# Designing a minibinder for a nucleotide kinase

The target is a nucleotide kinase from Acholeplasmataceae.

Target sequence: MITIVTGKINEGKTTALKLMYHEDKKGDGFIAIKKMDGTNVHSFLATKLSTKEQKVLMLHKNYYSESFISTGKIGPYLINLFTLSWVEKSIEKMIKKKVEPIYLDEIGALELDGHGYDRILNKIIEANLDLIVTTRSDLLEKIKEHYNLKDVKVIEVSR

Starting binder: MNFHQMSREQLIEELVKRFSKKYPDVSKRRLERVAKRFTTEELIVVLEAFEDGDDRLLDKLARYIRQ

Structure prediction before any mutation:
């Protein structure tokens, strides 16, 4: 079964995933945790649910350093090549071990363009494992079309 | 090969050696400059990609260096 948690920006989608994981006590996956520098967004940390291990996935361009190896960008954010690989390899292990549901936070424009988590999402869907993702409400229908999702459970969050 | 027992300098040298062999079109000088920016963990990840045949990661890194 595929579940999409949807809502507006900053409306509690990541919090909903965390609560679902803790209540269900099954599966594994990745959420996105925002890191602030004062009032400015510094980065988004890919955070593994089962271990709480964190790595910078997206870094605001204003904090760029030469140690950050970018594989792409979305808006003002650079995407870390090594962190993306880490998430993909972790999920491949989850697929091999039939870990489900698999949680993946912040599915959107990158994936609609064939980047970001697009490849690993297709692998989860092909494996016929339960999947729980978040996406913005204005992208919901495009995401359903892109992955050909016909019988999806939609959970709307607000606030 | 046990990459976790190698020094950072040894890891960089091995990475440059293998990467230059697989991607002979990539500037060795730029490769060395980029590899020196990697953490020890990242150096090991790249070397393990060579051991595992993970061309996706290696090809993306080559594209980054060619820029």

Every structure and outcome here comes from a computer prediction of the interface, and none from a laboratory measurement.

## The charged edge near target E88 and K89

What consequence does E42->Q/R56->W in the binder have for predicted binding? It becomes weaker, so the starting binder remains the parent sequence, the best design so far, on which each round builds.

In binder helix 3, Q42 lies against target F82 just as E42 does. In helix 4, R56 forms a salt bridge with target E88 while resting against the like-charged target R119. W56 gives up that bridge and touches target L81, L84, S85 and R119. The extra packing brings no net gain, and this round cannot assign the loss to either change.

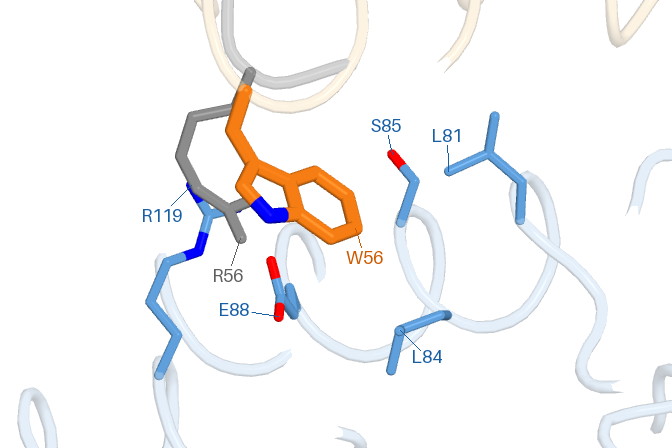
R56->W beside target L81, L84, S85, E88 and R119, with the old side chain gray, the new one orange and target residues blue. In every panel, a dashed line is a polar contact in that particular model; the discussion ignores those that don't recur across predictions.

Briefly: R56->W/R63->D and predicted binding? Little effect, and the parent sequence stays.

W56 again trades the salt bridge for packing, here on target L81, L84 and R119. Position 63, also in helix 4, has no lasting target contact with either side chain. Since tryptophan is tolerated here, E42->Q may be the cost in the previous round, although R63->D could instead be making up for a loss.

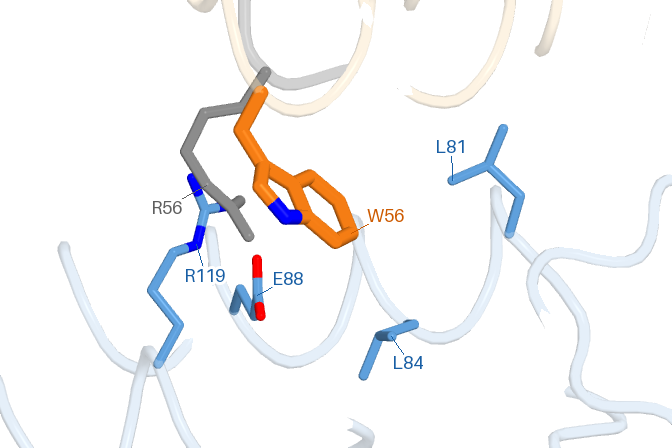
R56->W with target L81, L84, E88 and R119.

Is predicted binding preserved, improved or reduced following D54->S? Preserved, and the change is not carried forward.

D54, in the loop before binder helix 4, pairs with target K89, whereas serine makes no stable contact. The salt bridge appears dispensable, perhaps because water competes well for charges at the edge of an interface.

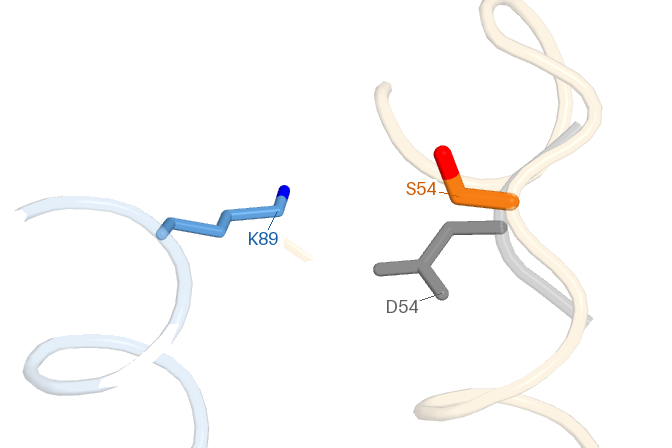
D54->S with target K89.

## Binder helix 4 against target L81 and I69

True or false: L57->F/Y64->H would boost the binder's affinity for the target. True, predicted affinity goes up, and this variant becomes the parent sequence.

L57 touches only target L81, while the larger phenylalanine also reaches target F82 and S85 on the same helix. Farther along binder helix 4, H64 keeps the tyrosine's contact with target I69 and adds a hydrogen bond to the backbone of target S70. Broader nonpolar packing and the new polar contact are both plausible gains, and their shares cannot be separated.

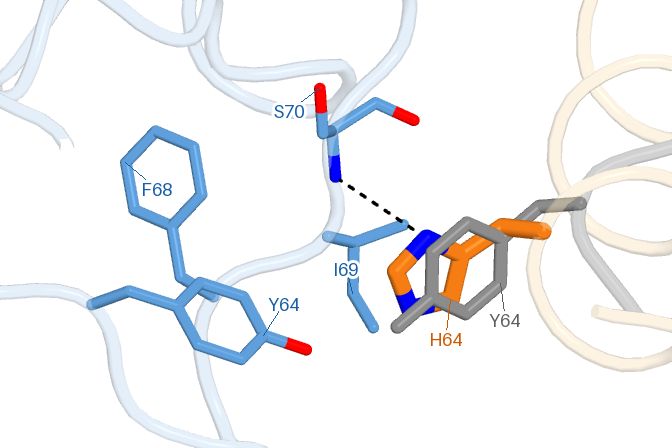
The binder's Y64->H with the target's own Y64, F68, I69 and S70.

What does F50->L/H64->Y do to modelled binding? It becomes much weaker, and both changes are dropped.

The variant has no reliable predicted placement on the target. Restoring tyrosine removes the histidine that bonds to target S70, but the starting binder docks with tyrosine there. That casts suspicion on F50, in helix 3. It makes no regular contact with the target, yet may support the binder's own fold.

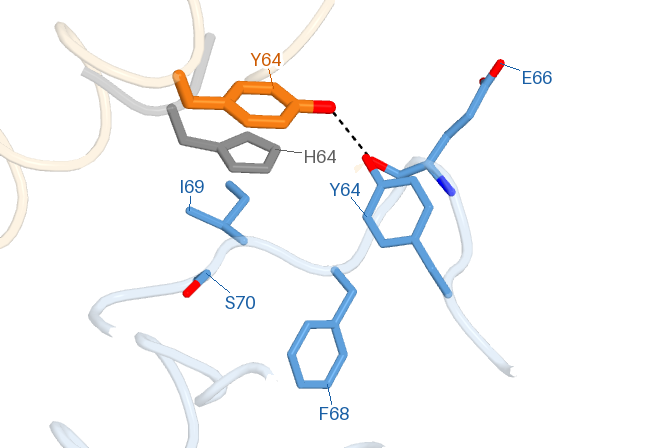
The binder's H64->Y with the target's Y64, E66, F68, I69 and S70.

In short, K60->Q and predicted binding? No real effect, so the parent sequence keeps its lysine.

Both side chains lie against target L81 from helix 4, and glutamine adds a hydrogen bond to target T71 in a strand. The positive charge seems unnecessary, and an extra hydrogen bond does not guarantee a better design.

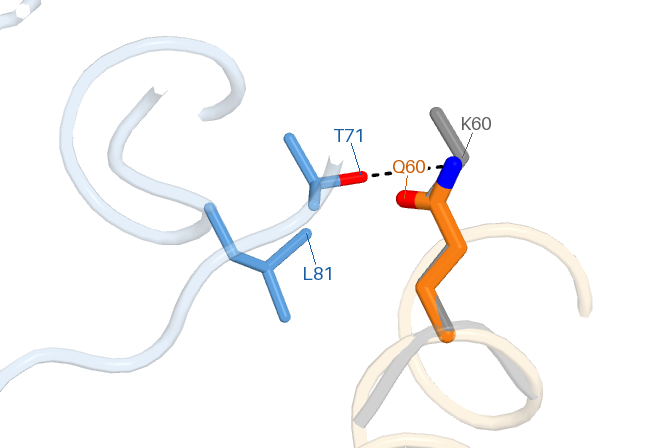
K60->Q with target T71 and L81.

Following R56->W/L61->G, is binding expected to be preserved, improved or reduced? Greatly reduced, and the parent sequence stands.

The prediction no longer settles on a bound arrangement. W56 is tolerated in an earlier round, which points toward position 61. Glycine there removes the side chain that meets target L81, and its flexibility tends to destabilize a helix.

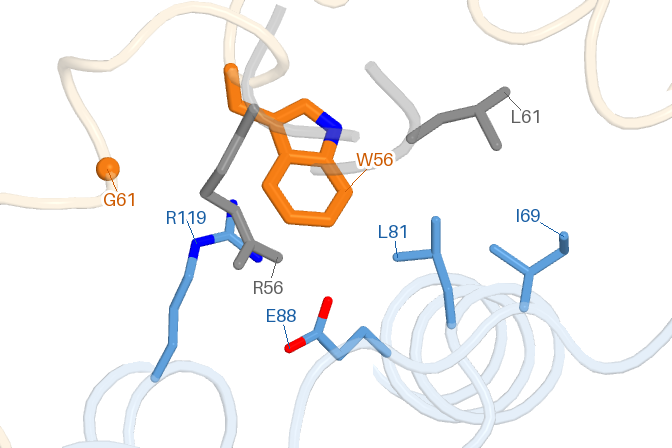
R56->W/L61->G, laid onto the parent sequence's pose, with target I69, L81, E88 and R119.

True or false: L61->P would raise the binder's affinity. False; predicted affinity falls sharply, and the change is discarded.

Again no dependable complex emerges, this time from a single change. Proline lacks the backbone NH needed for helical hydrogen bonding. It probably distorts helix 4, besides removing the leucine that rests on target L81.

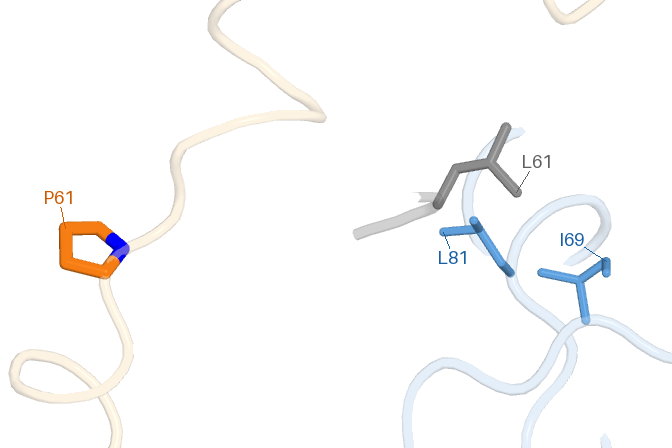
L61->P, laid onto the parent sequence's pose, with target I69 and L81.

What consequence does F57->Y/L61->M have for computed binding? It becomes far weaker, and neither change is kept.

The binder's placement is too uncertain to read new contacts from it. In the parent sequence, F57 sits against target L81, F82 and S85, and L61 against target L81. Tyrosine may push a hydroxyl into a snug, largely nonpolar site, while methionine is more flexible than leucine. This round alone cannot tell the two effects apart.

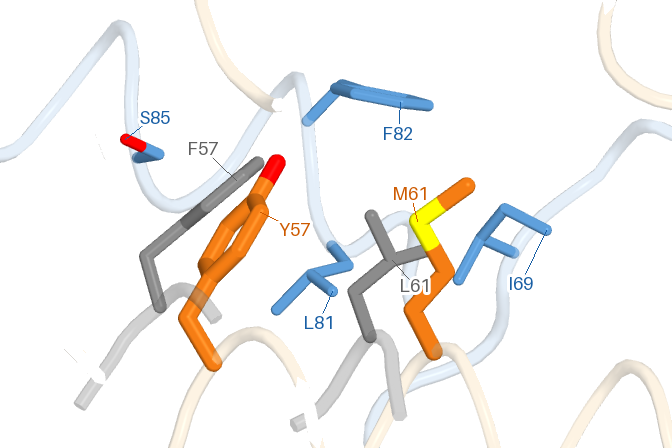
F57->Y/L61->M with target I69, L81, F82 and S85.

## Target F82, L81 and their surroundings

Briefly: F38->V/E42->V and predicted binding? The pair impairs it severely and is set aside.

No trustworthy docking remains. F38, in the loop before binder helix 3, spans target I69 and F82, and E42 also lies against target F82. Valine is short and branches close to the backbone, so it may fail to reach these surfaces, and at position 42 it also suits a helix poorly.

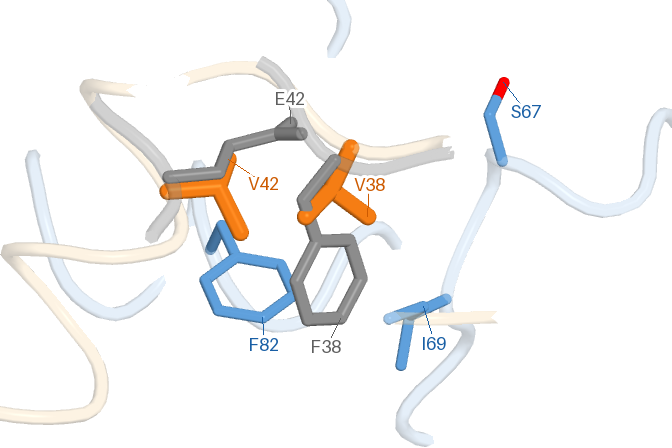
F38->V/E42->V with target S67, I69 and F82.

Is modelled binding preserved, improved or reduced following R56->D/K60->M? Much reduced, so the parent sequence is unchanged.

D56 forms a salt bridge with target R119 in place of the arginine's bridge to target E88, and M60 still touches target L81. These contacts look reasonable and do not explain the size of the loss. Aspartate may be repelled by target E88 or weaken the binder's helix, but methionine could also contribute.

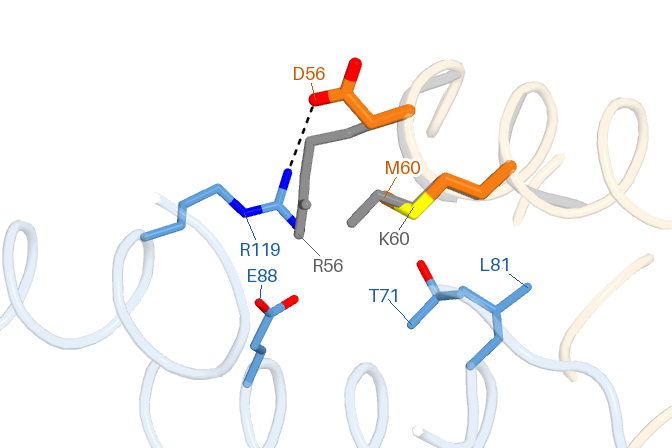
R56->D/K60->M with target T71, L81, E88 and R119.

True or false: D54->G/L61->F would strengthen binding. False; it is predicted to be far weaker, and the variant is dropped.

G54 loses the bridge to target K89, a loss that serine tolerates. F61 touches target I69 instead of L81, and elsewhere binder R37 loses its packing and salt bridge with target E66. The bulky ring may be displacing the binder, although glycine could also loosen its loop.

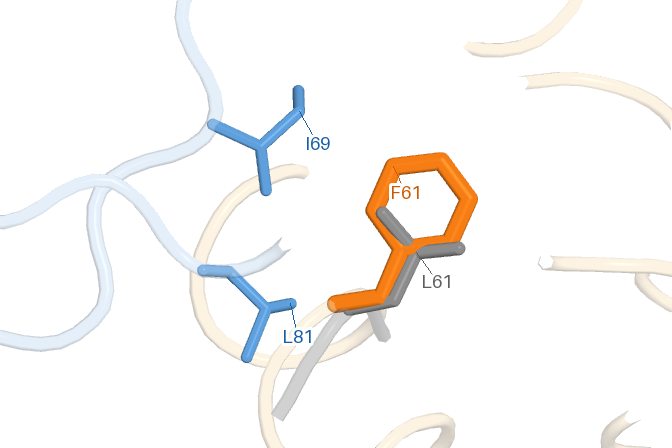
L61->F with target I69 and L81.

How does R37->L/K60->L affect predicted binding? It becomes much weaker, and the parent sequence stays.

R37, in binder helix 2, lies against target E66 and S67 and forms a salt bridge with that glutamate. L37 holds no steady contact in this variant. L60 meets target S70 rather than L81, and binder L61 also loses target L81. Helix 4 thus appears to slip from its seat, though either change could be responsible.

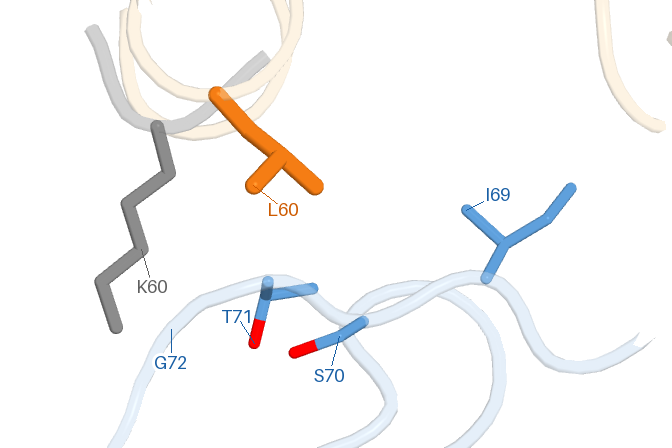
K60->L, with the old binder laid onto the new pose, beside target I69, S70, T71 and G72.

## The target loop from E66 to S70 and the adjoining helix

In brief, R37->L/L43->R and predicted binding? The pair improves it, and both changes enter the parent sequence.

This time L37 packs against target E66 and S67, without the arginine's salt bridge, and binder H64 gains packing on target S70. Position 43, in helix 3, has no persistent target contact before or after, so any effect from it is probably indirect. Neither change can claim the gain alone. Still, L37 is evidently acceptable, which makes K60->L the likelier cause of the previous round's loss.

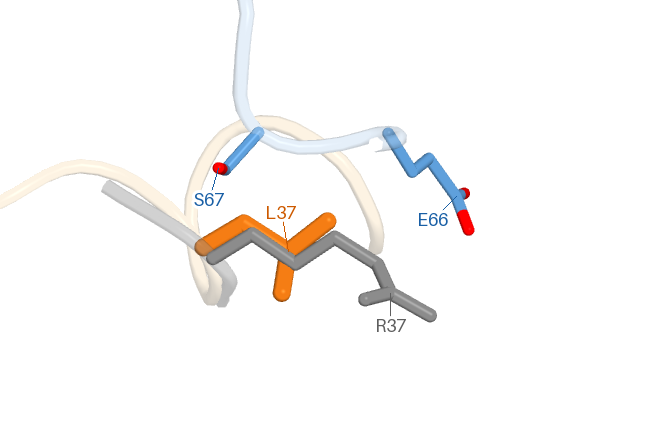
R37->L with target E66 and S67.

Is computed binding preserved, improved or reduced after E42->W/V45->Y? Strongly reduced, and neither change goes forward.

The prediction finds no convincing way to seat the binder. E42 and V45 both already touch target F82 from helix 3, so large aromatic replacements probably crowd a space that is filled.

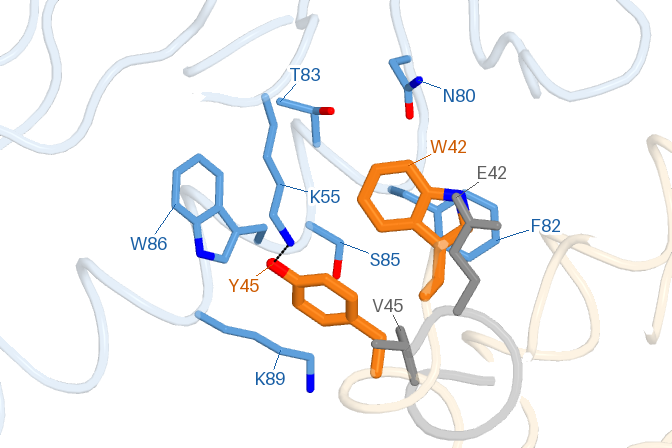
E42->W/V45->Y with target K55, N80, F82, T83, S85, W86 and K89.

True or false: R33->T would boost affinity. False; predicted affinity stays about level, and R33 is retained.

In the current parent sequence, R33 in helix 2 forms a salt bridge with target E66, which the shorter threonine only grazes. Like the bridge at binder D54, this one seems to add little.

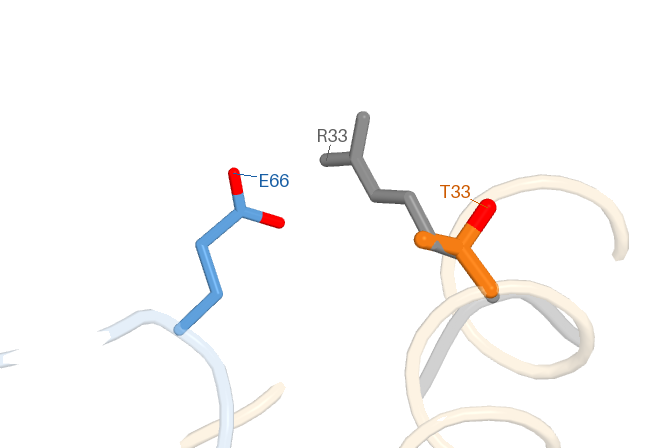
R33->T with target E66.

What consequence does S20->G/K60->L have for predicted binding? It becomes far weaker, and both changes are discarded.

Position 20, in binder helix 1, makes no sustained target contact with either residue. L60 leaves target L81 for I69, and the whole binder shifts. Binder L37 loses target E66 and S67, and binder D52 takes over from D54 as the partner of target K89. Both variants carrying L60 pull this position off target L81, suggesting that the branched leucine fits poorly, though glycine may also weaken helix 1.

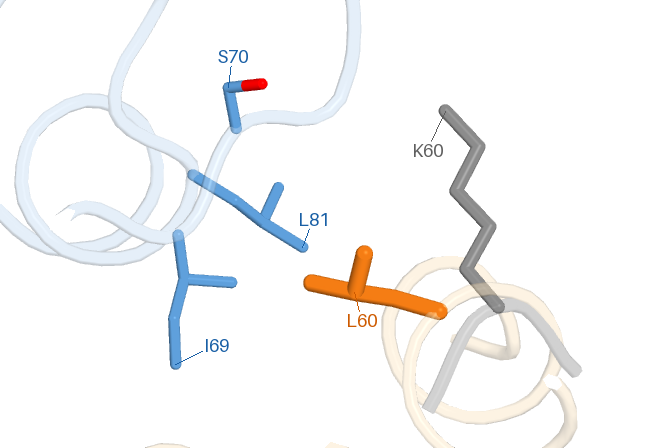
K60->L, with the old binder laid onto the new pose, beside target I69, S70 and L81.

Briefly: F38->M and modelled binding? It improves, and the variant becomes the parent sequence.

Methionine keeps the phenylalanine's contacts with target I69 and F82. Around it, binder V34 and L61 gain contact with target I69, while binder H64 loses its packing on target S70 but keeps the hydrogen bond. The gain belongs to this one change. A long, flexible side chain probably lets neighboring residues close around target I69 better than a rigid ring does.

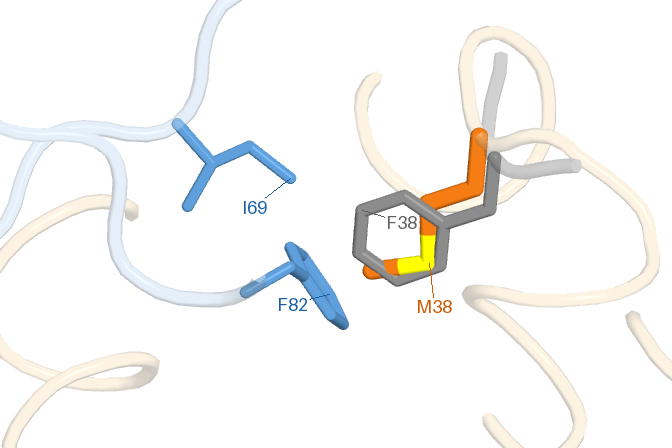
F38->M with target I69 and F82.

Is predicted binding preserved, improved or reduced following L61->M? Preserved, and the leucine stays.

M61 keeps target L81 but loses target I69, while binder H64 regains packing on target S70. A nonpolar side chain of similar size seems to serve here. This also suggests that tyrosine is the main problem in F57->Y/L61->M, although that round uses an earlier parent sequence.

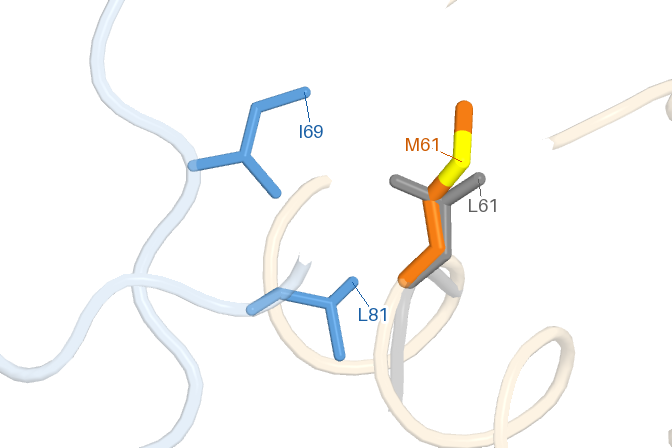
L61->M with target I69 and L81.

## What this target wants from a binder

The best design overall carries R37->L/F38->M/L43->R/L57->F/Y64->H and is predicted to bind far better than the starting binder, with a confidently modelled interface.

Best binder: MNFHQMSREQLIEELVKRFSKKYPDVSKRRLERVAKLMTTEERIVVLEAFEDGDDRFLDKLARHIRQ

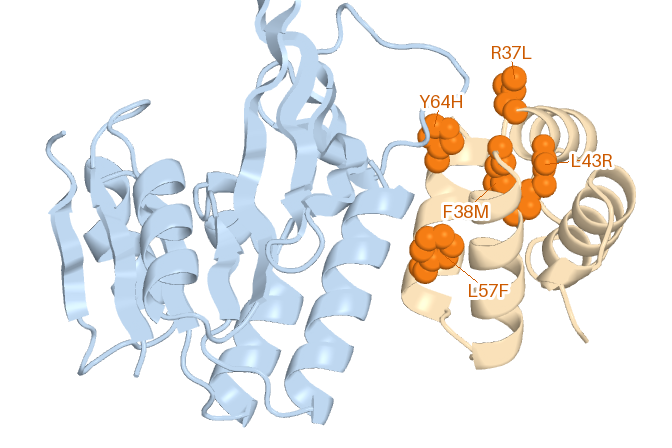
The whole final complex, with the target pale blue, the binder pale orange and the side chains that differ from the start as orange spheres.

The predictions favor close nonpolar packing on target L81 and F82 in a helix and target I69 in a loop. On the binder, they favor phenylalanine at 57, flexible methionine at 38, and leucine or methionine at 61. Binder V34 helps cover target I69, while E42, V45 and V46 surround target F82. Histidine at 64, which bonds to the target S70 backbone, and leucine at 37, against target E66 and S67, also belong to the favored design, though each arrives with a partner change, as does F57.

At binder position 60, the predictions favor a long side chain with a polar tip, lysine or glutamine, lying against target L81. The salt bridges from binder R33 and D54 can each be lost at little predicted cost. Position 56 accepts tryptophan in one pairing, and the bridge from binder E41 to target K55 is untested.

The predictions argue most directly against proline at binder position 61. From paired changes, they also caution against glycine or phenylalanine at 61, tyrosine at 57, leucine or methionine at 60, aspartate at 56, valines at 38 and 42, large aromatics at 42 and 45, and replacing F50. Overall, they favor intact helices and side chains sized to the nonpolar patch over simply adding bulk or charge pairs.